The target is alkyl hydroperoxide reductase C from Pseudomonadota, or one domain of it: MISIGNTIPDVTCEAYLPDGRIEPISLTHYRGRWLVLFFWPLDFTFVCPTEIRAYSDLSHDFDLSGAVLLGASVDSAHAHRAWVRHGLGAVKFPMLGDVSRSLAQGFGILADNGVAVRATFIVNPEGRVMSIAANDLNVGRSARETLRLLHALQSGELTACEWQPGQSFVAAA

The starting design is a minibinder of 64 residues: GSDEEEIEEIYTPNAVLKLYLSNGEFFLKIKDPELRSPDVIDEAIEIVEELEERYPDEKFYIVL

The site on the target includes the loop residues Leu42, Asp43, Phe44, Phe46 and Asp75, the helical residues Ala79, Ala82 and Arg85, and the loop residues His86 and Gly87. The binder faces it with its first helix, its sheet and the loop around Arg36.

All structures and effects here come from a prediction model, and no binding was measured. Each round makes replacements in the baseline, the best binder so far, and is compared with it.

## Round 1: The last residue

Problem: What does L64F do at the binder's C-terminus?

Solution: The predicted effect is neutral, and the baseline stays. Leu64 packs against target Phe44 and shares a backbone hydrogen bond with it. Phe64 loses the packing but keeps the bond, which suggests that the backbone matters more here.

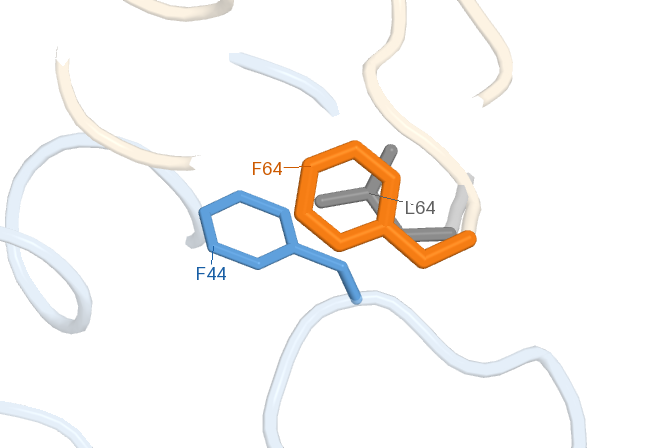
L64F beside target Phe44, with the old side chain gray, the new one orange and the target blue. Here and below, any dashes link polar atoms that lie close in one sampled model; a bond that most other predictions lack is treated as absent in the text.

## Round 2: Helix and strand

Problem: How does the binder fare with I45W in the first helix and I62H in the fourth strand?

Solution: The predicted effect is strongly negative. In the baseline, Ile45 rests on target Ala82, while Ile62 packs against target Phe44 and His86 and forms a backbone hydrogen bond with the latter. The variant has no reliable placement on the target. Tryptophan may be too bulky or histidine too polar, but the two cannot be separated.

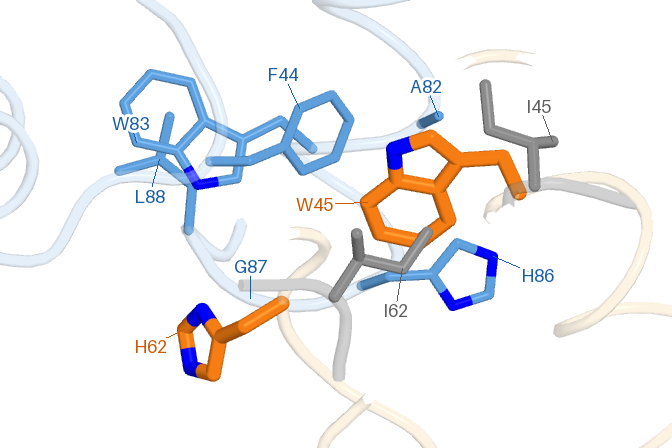
I45W and I62H laid onto the baseline pose, near target Phe44, Ala82 and His86.

## Round 3: Loop and terminus

Problem: What happens when the loop replacement R36S accompanies L64F?

Solution: The pair has a negative predicted effect. Arg36 packs against target Leu42, hydrogen-bonds to the backbone of target Asp43 and forms a salt bridge with target Asp75. The short Ser36 only grazes that leucine.

The binder shifts, bringing its Pro38 and Ile41 onto target Leu42 and its Ile45 onto target Ala79. Phe64 packs against target Phe44 without the backbone bond, and binder Glu52 loses its hydrogen bond to target His86. Since L64F alone is neutral, losing arginine is the likely cause.

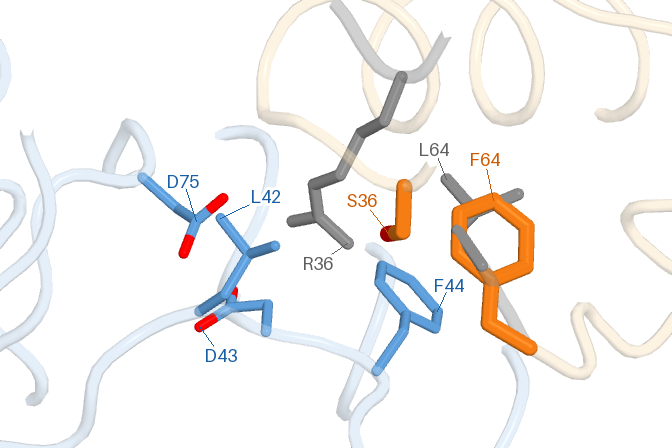
R36S and L64F with target Leu42, Asp43, Phe44 and Asp75.

## Round 4: Positions 34 and 61

Problem: What follows from E34A in a loop and Y61I in the fourth strand?

Solution: The predicted effect is positive, and both replacements enter the baseline. Position 34 has no lasting target contact before or after. Tyr61 packs against target His86 and Gly87, whereas Ile61 touches only the glycine. The contacts do not explain the gain. Isoleucine's preference for strands may help, but neither replacement is tested alone.

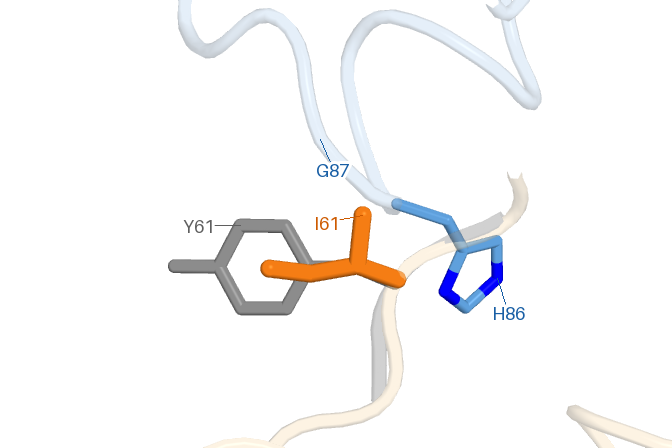
Y61I beside target His86 and Gly87.

## Round 5: Positions 27 and 36

Problem: How do F27R in the third strand and R36Y in the loop affect the design?

Solution: Together they have a large negative predicted effect. Binder Phe27 packs against target Phe46, a contact that Arg27 does not hold. Tyr36 keeps the contacts with target Leu42 and Asp43 and reaches target Thr45, but cannot form the salt bridge to target Asp75.

Binder Ile45 gains packing on target Phe44 and Ala79, and Ile61 on target His86. These additions apparently fail to offset the lost aromatic contact, the lost charge pair, or both.

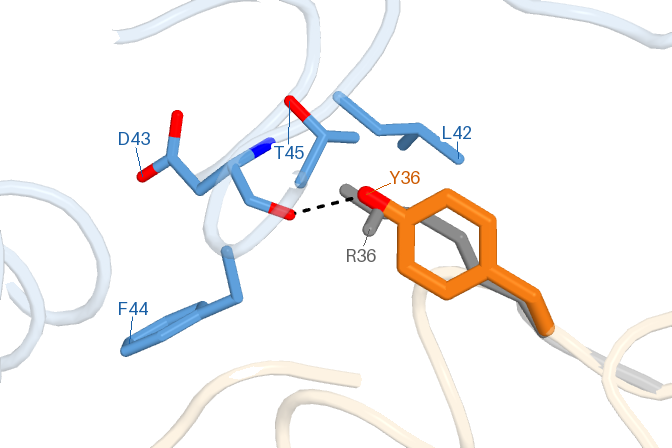
R36Y near target Leu42, Asp43, Phe44 and Thr45, with the old binder laid onto the new pose.

## Round 6: Position 48

Problem: What does V48L do in the first helix?

Solution: The predicted effect is sharply negative. Both valine and leucine pack against target His86, so the contacts alone give no explanation. Leucine is longer and branches farther out, and may fit poorly in a space suited to valine.

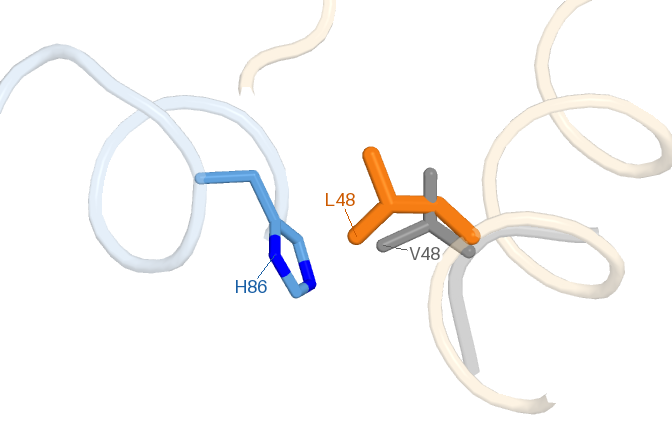
V48L beside target His86.

## Round 7: Charge and shape

Problem: What is the result of combining R36E with V48I?

Solution: A strongly negative effect is predicted. The baseline contacts of Arg36 and Val48 give way to an uncertain placement of the whole binder. Glutamate would bring a negative charge near target Asp43 and Asp75, and isoleucine would add bulk against target His86. Either could contribute.

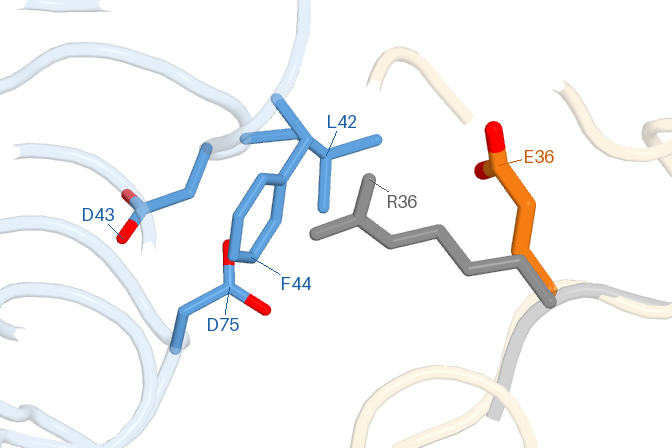
R36E laid onto the baseline pose, near target Leu42, Asp43, Phe44 and Asp75.

## Round 8: A hydroxyl group

Problem: What comes of F60Y in the fourth strand?

Solution: This replacement has a positive predicted effect and joins the baseline. Phe60 and Tyr60 both hydrogen-bond to target His86 through their backbone. The gain belongs to the added hydroxyl, yet no new contact accounts for it. It may suit a partly exposed position or steady the binder's own fold.

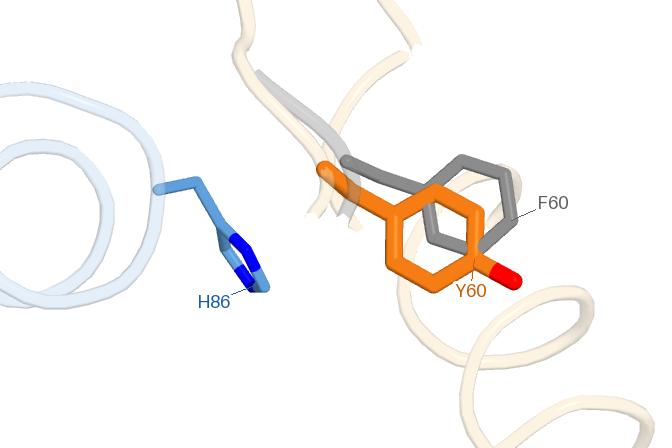
F60Y beside target His86.

## Round 9: Positions 41 and 60

Problem: How does I41V in the first helix fare alongside Y60F?

Solution: The predicted effect is neutral, so the baseline keeps Ile41 and Tyr60. Val41 packs against target Phe44 as isoleucine does, and binder Ile45 now reaches that ring too. Position 60 keeps its backbone bond to target His86. Because Y60F undoes the previous gain, valine may be making up the difference.

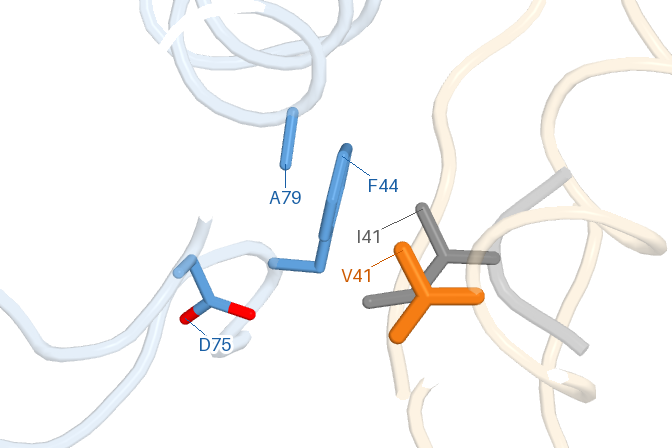
I41V with target Phe44, Asp75 and Ala79.

## Round 10: Along the helix

Problem: What do I41L and V48Y do together?

Solution: Their predicted effect is heavily negative. Ile41 and Val48 sit against target Phe44 and His86 respectively, but the variant finds no dependable pose. Tyrosine at 48 fits the idea from Round 6 that extra bulk is unwelcome there, although leucine's different branching at 41 may also matter.

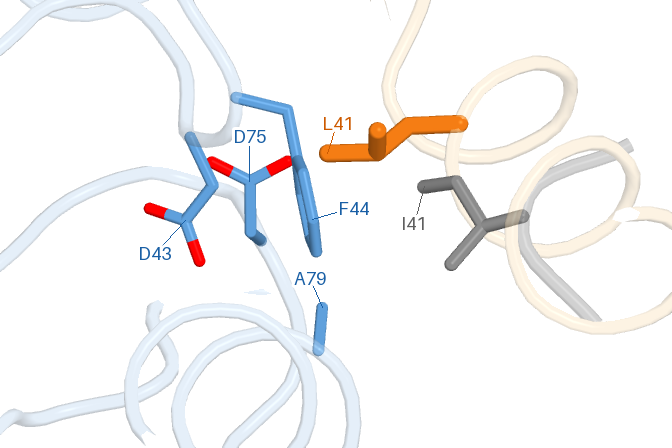
I41L with target Asp43, Phe44, Asp75 and Ala79.

## Round 11: Position 63

Problem: What happens with V63Q in the fourth strand?

Solution: The predicted effect is negative. Gln63 still packs against target Phe46, as Val63 does, but binder Phe27 loses its contact with that ring. The compact, nonpolar valine probably lets both binder residues meet it, an arrangement that the longer, polar glutamine disturbs.

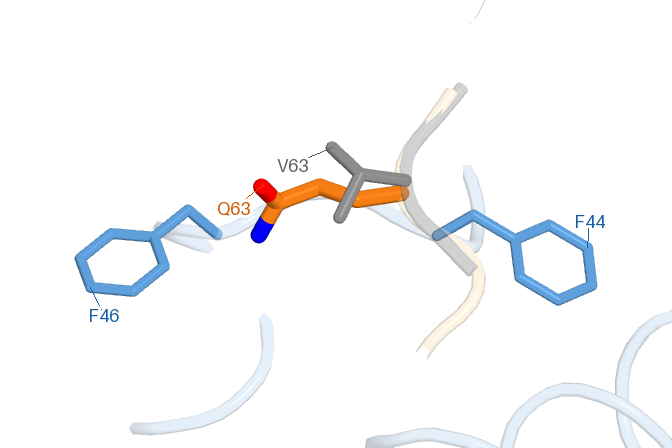
V63Q with target Phe44 and Phe46.

## Round 12: The end of the chain

Problem: How does the design respond to I61K and L64V?

Solution: The prediction shows a large negative effect. In the baseline, Ile61 lies against target Gly87, and Leu64 both packs and hydrogen-bonds with target Phe44. The variant cannot be placed with confidence. Lysine adds charge at a packing position and valine shortens the terminal side chain, but their shares of the loss are unknown.

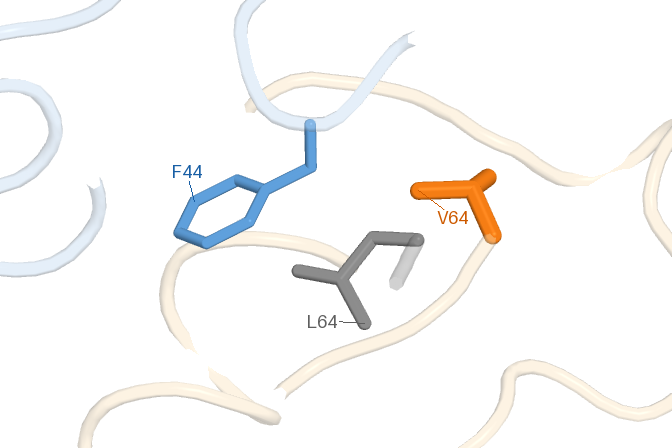
L64V beside target Phe44.

## Round 13: Two lysines

Problem: What follows from R36K and I62K?

Solution: The predicted effect is severely negative, and the binder's position becomes uncertain. Lysine keeps the charge of Arg36 but lacks the broad guanidinium group suited to engaging target Asp43 and Asp75 together. At 62 it would put a charge where isoleucine packs against target Phe44 and His86. This round therefore cannot show whether lysine alone would serve at 36.

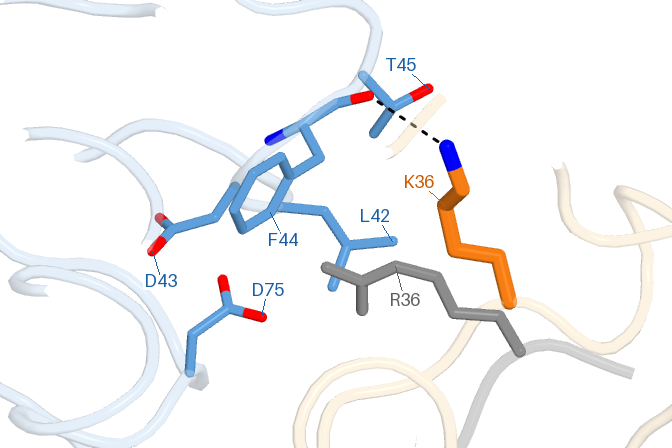
R36K with target Leu42, Asp43, Phe44, Thr45 and Asp75.

## Round 14: Positions 27 and 62

Problem: What do the nonpolar replacements F27L and I62M do?

Solution: Here the predicted effect is strongly negative. No trustworthy pose remains to compare with the packing of Phe27 on target Phe46, or of Ile62 on target Phe44 and His86. Hydrophobic character alone seems insufficient: the flat ring at 27, the branched shape at 62, or both may be needed.

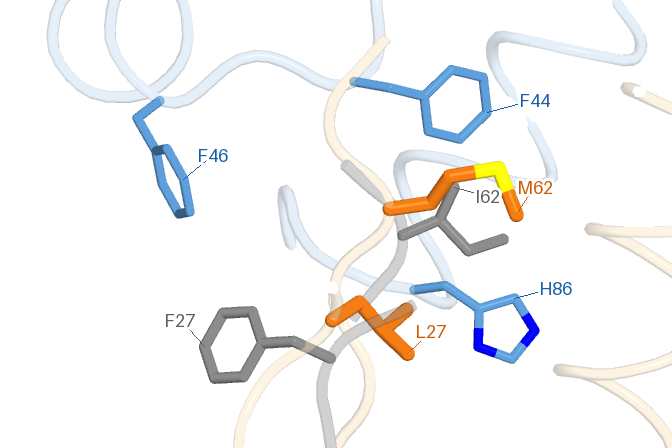
I62M and F27L laid onto the baseline pose, near target Phe44, Phe46 and His86.

## Round 15: Loop and helix

Problem: How does R36S fare when paired with I41L?

Solution: The pair produces a large negative predicted effect, with no settled placement on the target. Serine cannot supply the salt bridge to target Asp75, and leucine changes the shape offered to target Phe44. Each also appears in an earlier unfavorable pair, but neither is tested alone.

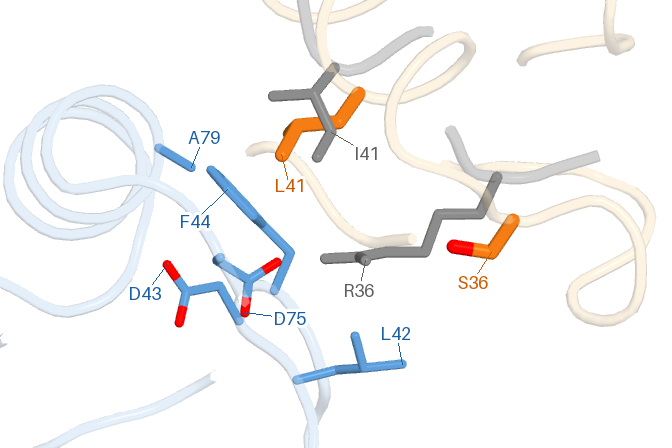
I41L and R36S with target Leu42, Asp43, Phe44, Asp75 and Ala79.

## Round 16: Positions 35 and 41

Problem: What is the result of L35K in the loop together with I41V?

Solution: The predicted effect is positive, and both replacements are carried forward. Neither Leu35 nor Lys35 has a stable target contact. Val41 keeps the packing against target Phe44, and binder Ile45 again joins it, as in Round 9. The smaller valine may let the helix settle around that ring, though lysine could also contribute through the binder's own loop.

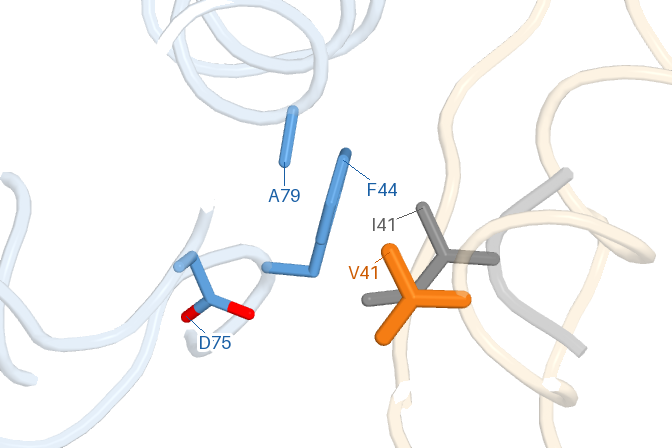
I41V with target Phe44, Asp75 and Ala79.

## What the target wants

The best design comes from Round 16 and carries E34A, L35K, I41V, F60Y and Y61I. It is predicted to be far better than the start, with a confidently modelled interface.

Its sequence is: GSDEEEIEEIYTPNAVLKLYLSNGEFFLKIKDPAKRSPDVVDEAIEIVEELEERYPDEKYIIVL

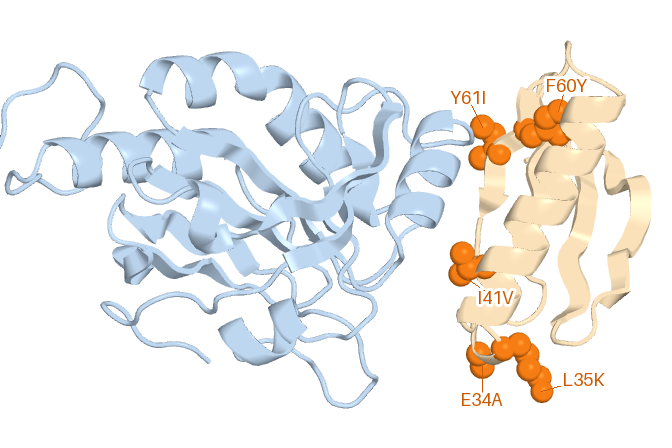
The final complex, with the target pale blue, the binder pale orange and side chains that differ from the start as orange spheres.

The predictions favor branched, nonpolar side chains around target Phe44, supplied by binder Val41, Ile45, Ile62 and Leu64, with Ile45 also covering target Ala82. Position 64 tolerates phenylalanine too. Target Phe46 is best served by the ring of Phe27 and the compact Val63.

Around target His86, the favored arrangement is a small Val48, packing from Ile62 and backbone hydrogen bonds from Tyr60 and Ile62, with Ile61 against the neighboring target Gly87. Tyrosine is preferred to phenylalanine at 60. Two salt bridges complete the modelled interface, from binder Arg36 to target Asp75 and from binder Glu52 to target Arg85, although position 52 is never varied.

The clearest things to avoid are extra bulk at 48, glutamine at 63 and the loss of arginine at 36. Replacing Phe27 or Ile62, or introducing Leu41, Trp45, Lys61 or Val64, also accompanies large predicted losses, but only in pairs, so those cautions are less certain.